Engineer: A phenylalanine on one helix of our target, a HEAT repeat domain-containing protein from a Thorarchaeota archaeon, meets the nanobody's CDR3. Numbering runs sequentially along each chain, without an antibody scheme.

Target: MVDELLREIKSEDQQVVLNAIDRLGILPDSDATSALTACLKDPRYMVRLFAAVQLGERKDPSAIPSLIESLHDSSLFVRQTAAGALENIGGPKALAAVKKAEAEGLLLDELPDGIILGPV

Starting nanobody: QVQLVESGGSLVQPGGSLRLSCAASGRAIIDYSVGWFRQAPGKEREFVAAIRGGDGSTNYADSAKGRFTLSRDNTKNTVYLQMNSLKPDDTAVYYCAATLSKRGLPRRETYSYWGQGTQVTVSS

Here is the predicted structure of the unmutated complex.
Amino acid sequence: MVDELLREIKSEDQQVVLNAIDRLGILPDSDATSALTACLKDPRYMVRLFAAVQLGERKDPSAIPSLIESLHDSSLFVRQTAAGALENIGGPKALAAVKKAEAEGLLLDELPDGIILGPV
Amino acid sequence: QVQLVESGGSLVQPGGSLRLSCAASGRAIIDYSVGWFRQAPGKEREFVAAIRGGDGSTNYADSAKGRFTLSRDNTKNTVYLQMNSLKPDDTAVYYCAATLSKRGLPRRETYSYWGQGTQVTVSS
Repeated sequence: MVDELLREIKSEDQQVVLNAIDRLGILPDSDATSALTACLKDPRYMVRLFAAVQLGERKDPSAIPSLIESLHDSSLFVRQTAAGALENIGGPKALAAVKKAEAEGLLLDELPDGIILGPV
Repeated sequence: QVQLVESGGSLVQPGGSLRLSCAASGRAIIDYSVGWFRQAPGKEREFVAAIRGGDGSTNYADSAKGRFTLSRDNTKNTVYLQMNSLKPDDTAVYYCAATLSKRGLPRRETYSYWGQGTQVTVSS
């Protein structure tokens, strides 16, 4: 099961990877957390985003260091998702990192109608 | 992972009211921001309203302000969209969506989970 998913996350077909990430998200095995953490380095932003979602849903504190790195991702969507994941896992290290990223303008928020506060 | 099922879509007369439900399973909905989007025939899916995970603050599109109200019932793991003063222009398939993000809520790209949709039709 995990071995098949580990092969699938290396696929060039993005949808195959996203489906495997969803499956990894619900497995109790620590190898699943390691695999999802590796997906945070995928060149495709959708893969990084979905990995961050599943890591946050797993609430496994071992993912916190990697999610903190994702607060500096090139994609705004990945940065915001990583912050949400860290907030879902909780704990002083995770929450402090989110507050720091927010203060640095990395997370930007939107008002109604898509208005973004702070620097772009 | 969270699964979402919309319900409550119906045929109503102009001026009528309708309450849509977005029932979640698998995870506690309070941890998620939930957005409602709608898609009328021949149009792109558009933002209607969102409720922020955690603090439950709400955000409405201009077309929904004053007529639609979001609420969340954590004991039923469900988000509701109360729609009042319905107009023919409100006719659409309504989708609920969820994300762990507390930011970027009007944007479709922010949301990772989507329901199948429920049809709302407003006609005389």

Analyst: Every structure and binding effect here comes from a prediction model, so each is presumably a fair guess, but none is a measurement.

Engineer: In CDR3, Y113 rests against target V53 and hydrogen-bonds to Q54 and E57. What does Y113→F do?

Analyst: Predicted affinity decreases sharply, and no reliable binding pose emerges. Phenylalanine keeps the ring but lacks the hydroxyl, so those hydrogen bonds probably matter.

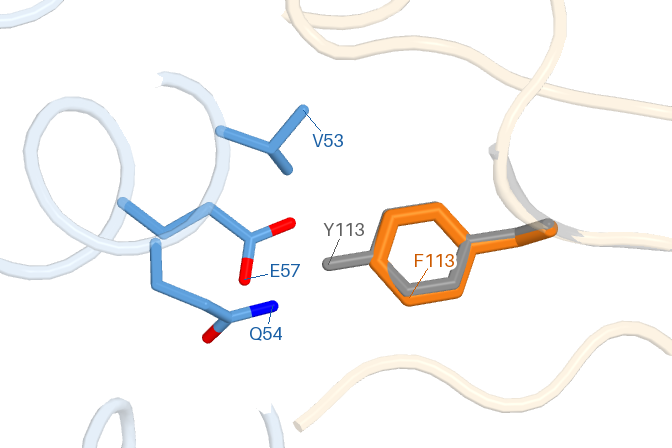
Y113→F overlaid on the parent pose, with the old side chain gray, the new one orange, and target V53, Q54 and E57 blue. Dashes in these pictures mark polar contacts in a single prediction; the discussion ignores those that don't recur across predictions.

Engineer: And G104→K, where the CDR3 glycine only grazes target Q80?

Analyst: There is a large decrease in predicted affinity, with no dependable placement. The loop may need glycine's small size or backbone freedom.

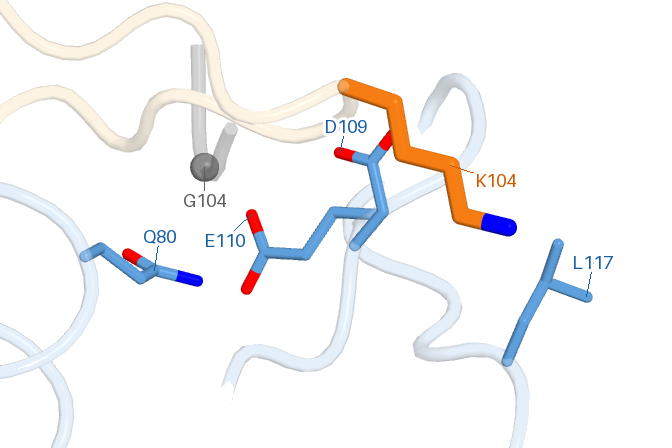
G104→K on the parent pose, near target Q80, D109 and E110.

Engineer: CDR3's E109 lies against that phenylalanine, target F77. How does E109→M fare?

Analyst: Predicted affinity decreases, and the pose becomes uncertain. Methionine often suits aromatic neighbors, but glutamate's charge or polarity may be useful here.

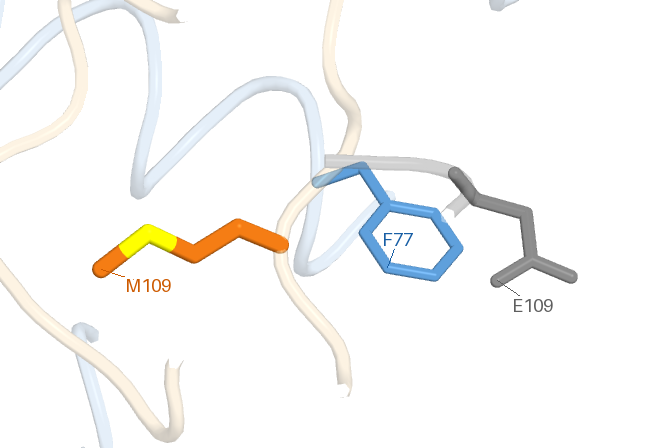
E109→M on the parent pose, beside target F77.

Engineer: S101→Y/E109→Y changes that same F77 contact and a CDR3 serine that brushes target Q80 and G84. What happens?

Analyst: The pair decreases predicted affinity greatly and has no convincing pose. Two added rings might crowd the interface, though this variant cannot separate their effects.

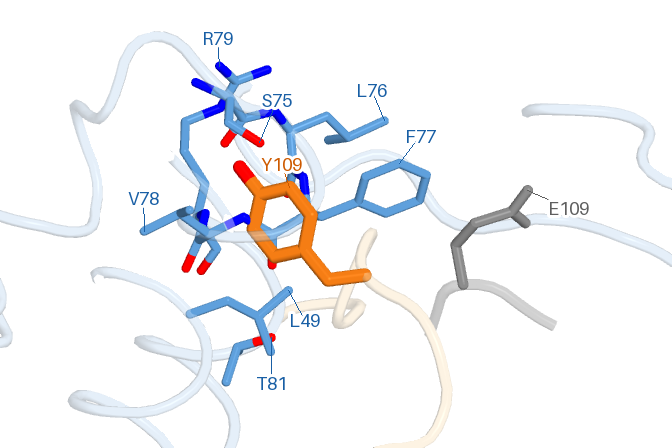
E109→Y from the double variant on the parent pose, near target L49, F77 and T81.

Engineer: R103 in CDR3 contacts target Q80 and L107 and forms salt bridges with E87 and E102. What about R103→L?

Analyst: Predicted affinity decreases steeply, leaving no trustworthy contacts to examine. The likely cause is that leucine cannot pair with either glutamate.

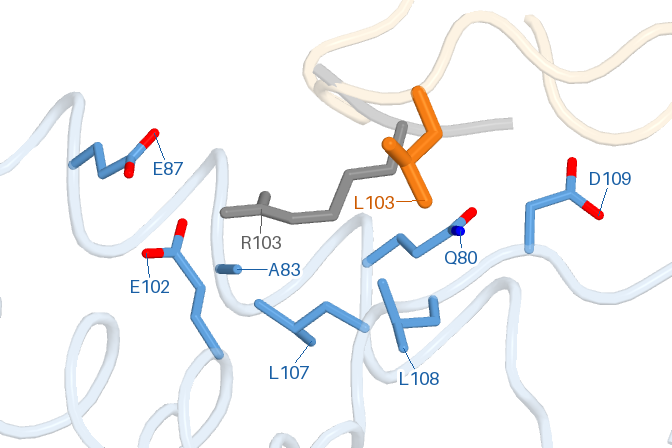
R103→L among target Q80, E87, E102 and L107.

Engineer: Another CDR3 arginine, R107, leans on target F77. How does R107→L compare with the parent sequence?

Analyst: It brings a large decrease in predicted affinity and an unresolved pose. Hydrophobicity alone is apparently not enough at this position.

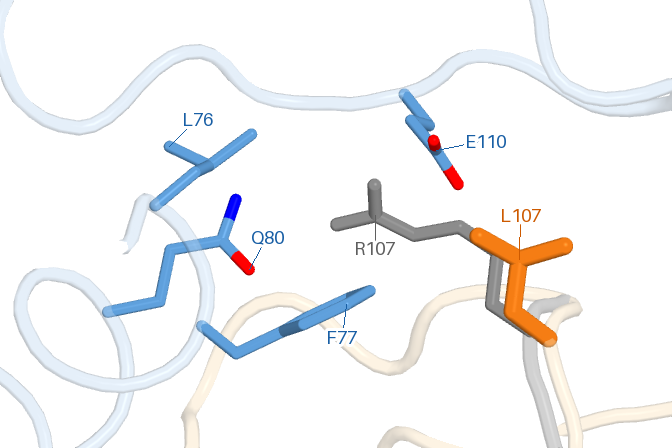
R107→L on the parent pose, near target L76, F77 and Q80.

Engineer: S112 in CDR3 skims target L49, F50 and V53. What follows from S112→G?

Analyst: Predicted affinity decreases markedly, and the nanobody finds no clear placement. Removing the side chain may loosen the loop and leave this hydrophobic patch uncovered.

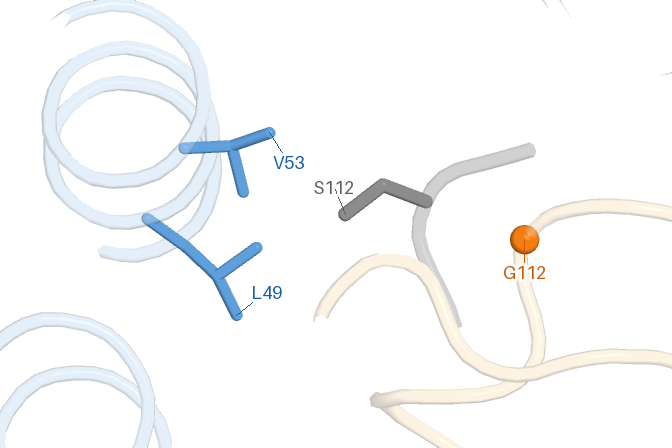
S112→G beside target L49 and V53.

Engineer: Take L100→P/R107→Y, both in CDR3. The leucine sits against target V53, G56 and N88, and the arginine against F77.

Analyst: Together they decrease predicted affinity severely, with no credible pose. Proline could distort the backbone and sacrifice leucine's packing, but either edit may be responsible.

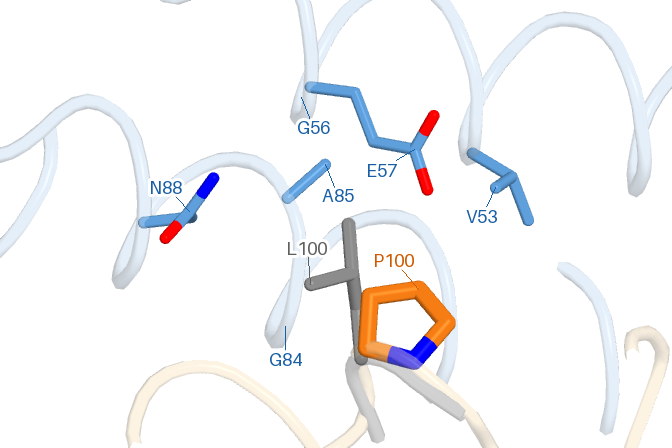
L100→P from the double variant on the parent pose, near target V53, G56 and N88.

Engineer: R103→K/G104→I replaces the arginine bridging target E87 and E102, plus the glycine near Q80. What is the result?

Analyst: Predicted affinity decreases sharply, so the starting design remains the parent sequence. The pose is unreliable. Lysine keeps the charge with less reach, and isoleucine may strain the loop, but neither effect is isolated.

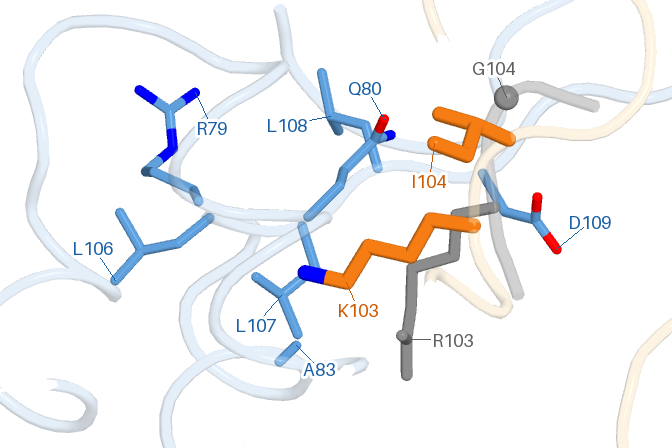
R103→K/G104→I on the parent pose, near target Q80, L107 and D109.

Engineer: What about P106→Y/R107→N? The CDR3 proline has no consistent target contact, while the arginine touches target F77.

Analyst: Predicted affinity increases, and both edits enter the parent sequence. Y106 lies against target E110 and L111, while N107 keeps the F77 contact. The ring's added surface may help, though the credit belongs to the pair.

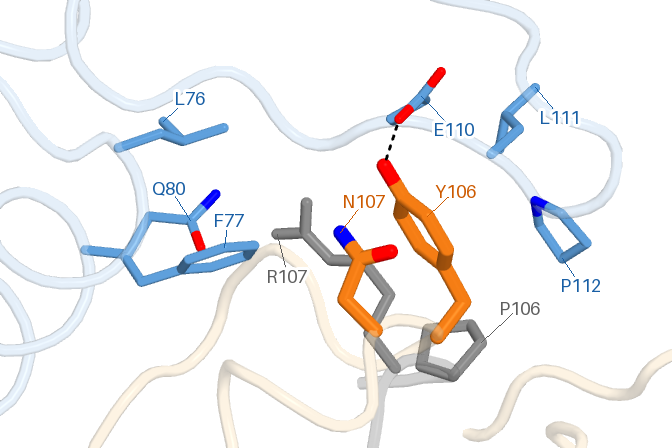
P106→Y/R107→N with target F77, E110, L111 and P112.

Engineer: On that background, binder E109 still meets target F77. What does E109→Y do by itself?

Analyst: It decreases predicted affinity, so glutamate stays. Tyrosine also touches F77, and the contacts don't explain the loss. Since methionine loses too, the charge may contribute.

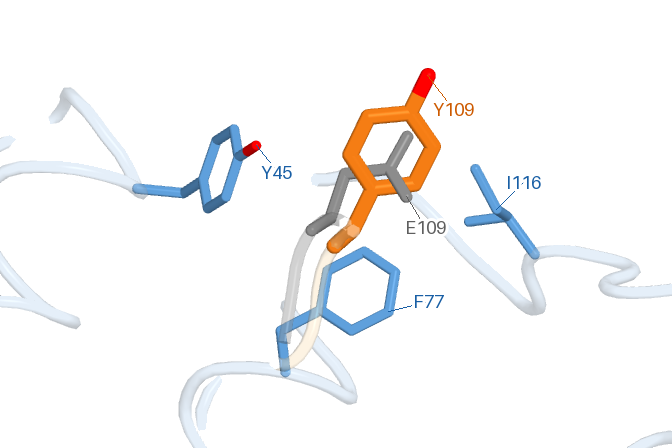
E109→Y with target Y45, F77 and I116.

Engineer: The backbone of binder G104 now hydrogen-bonds to target D109. How does G104→Y fare?

Analyst: The decrease in predicted affinity is large, and no settled pose appears. Lysine, tyrosine and the pair containing isoleucine all lose, suggesting little tolerance for bulk here.

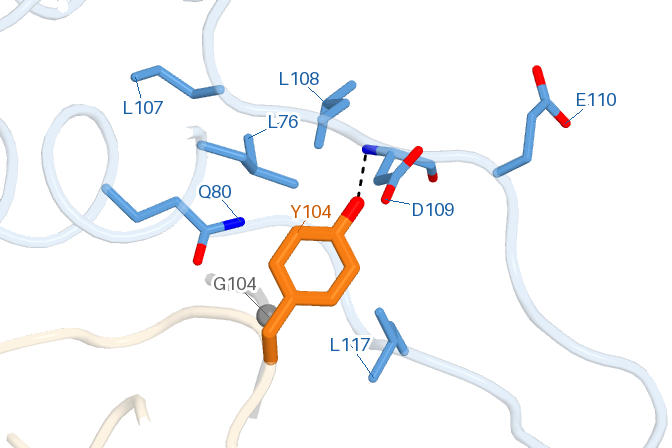
G104→Y near target Q80, L107, D109 and E110.

Engineer: And S112→A, at the serine lightly touching target L49, F50 and V53?

Analyst: This increases predicted affinity and joins the parent sequence. A112 nestles against target F50. Elsewhere, binder R27 gains a hydrogen bond to the target's G25 backbone, binder D31 meets target N88, and binder Y113 trades its hydrogen bond with target E57 for one with D22. A methyl group probably suits the hydrophobic patch better than serine's hydroxyl or glycine's empty space.

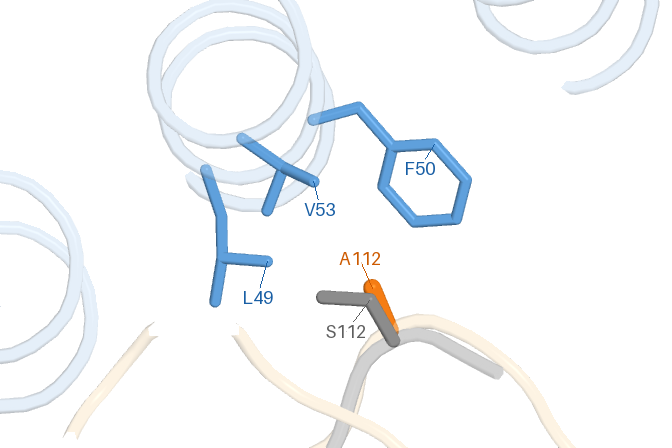
S112→A beside target L49, F50 and V53.

Engineer: In CDR1, R27 hydrogen-bonds to target Q54 and the G25 backbone, and lies against E57 in a salt bridge. What comes of R27→Y?

Analyst: Predicted affinity decreases greatly, so arginine is retained. The placement is uncertain, plausibly because tyrosine cannot reproduce that charged network.

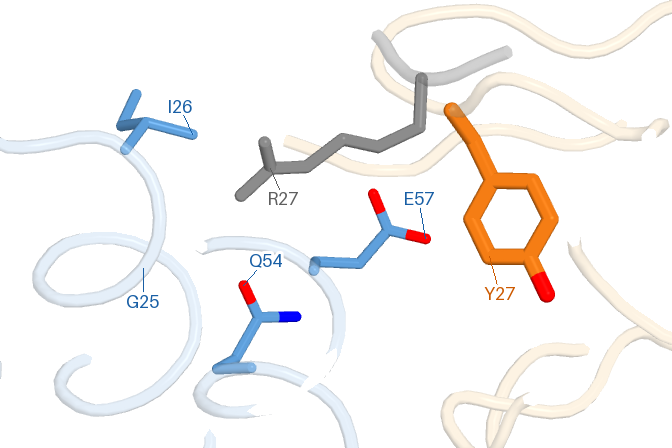
R27→Y on the parent pose, near target G25, Q54 and E57.

Engineer: T110 in CDR3 makes only glancing contact with target L49, F77, Q80 and T81. What about T110→V?

Analyst: An increase in predicted affinity carries it into the parent sequence. V110 presses against target F77. Swapping a hydroxyl for a methyl preserves the branched shape and likely gives the ring a better nonpolar partner.

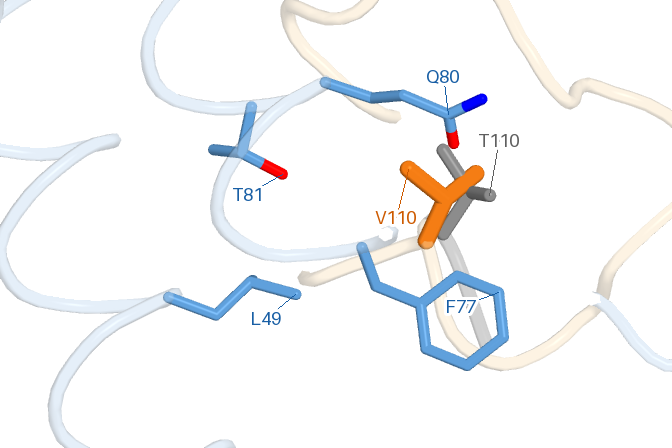
T110→V with target L49, F77, Q80 and T81.

Engineer: Which design is best overall?

Analyst: The one carrying P106→Y/R107→N/T110→V/S112→A. Its predicted affinity is far above the starting design's, and its interface is modelled with confidence.

Final nanobody: QVQLVESGGSLVQPGGSLRLSCAASGRAIIDYSVGWFRQAPGKEREFVAAIRGGDGSTNYADSAKGRFTLSRDNTKNTVYLQMNSLKPDDTAVYYCAATLSKRGLYNREVYAYWGQGTQVTVSS

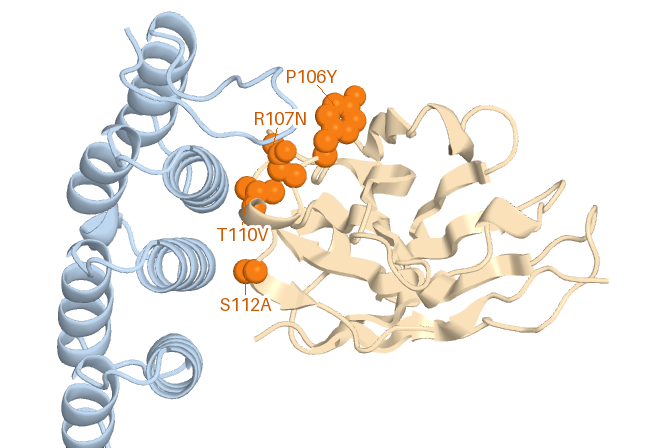
The final complex, with the target pale blue, the binder pale orange, and side chains changed from the start as orange spheres.

Engineer: So what does this target want from a binder?

Analyst: The predictions favor an interface led by CDR3, with arginines facing acidic patches: binder R103 at target E87 and E102, and CDR1's R27 at target E57, which binder Y32 also contacts. Binder Y113 appears to need its hydroxyl, which bonds to target Q54. Binder L100 covers target V53, G56 and A85, and binder S101 bonds to the target's Q80 backbone, although neither is tested alone.

Small nonpolar side chains are favored at binder 110 and 112, against target F77 and F50 respectively. Binder Y106 and N107 are favored as a pair, though Y106 is not among the final model's main contacts. The predictions argue against removing the salt-bridging arginines, adding bulk at binder 104, putting glycine at 112, or assuming that everything near target F77 should be hydrophobic: leucine at binder 107 loses, and glutamate at 109 outperforms both methionine and tyrosine.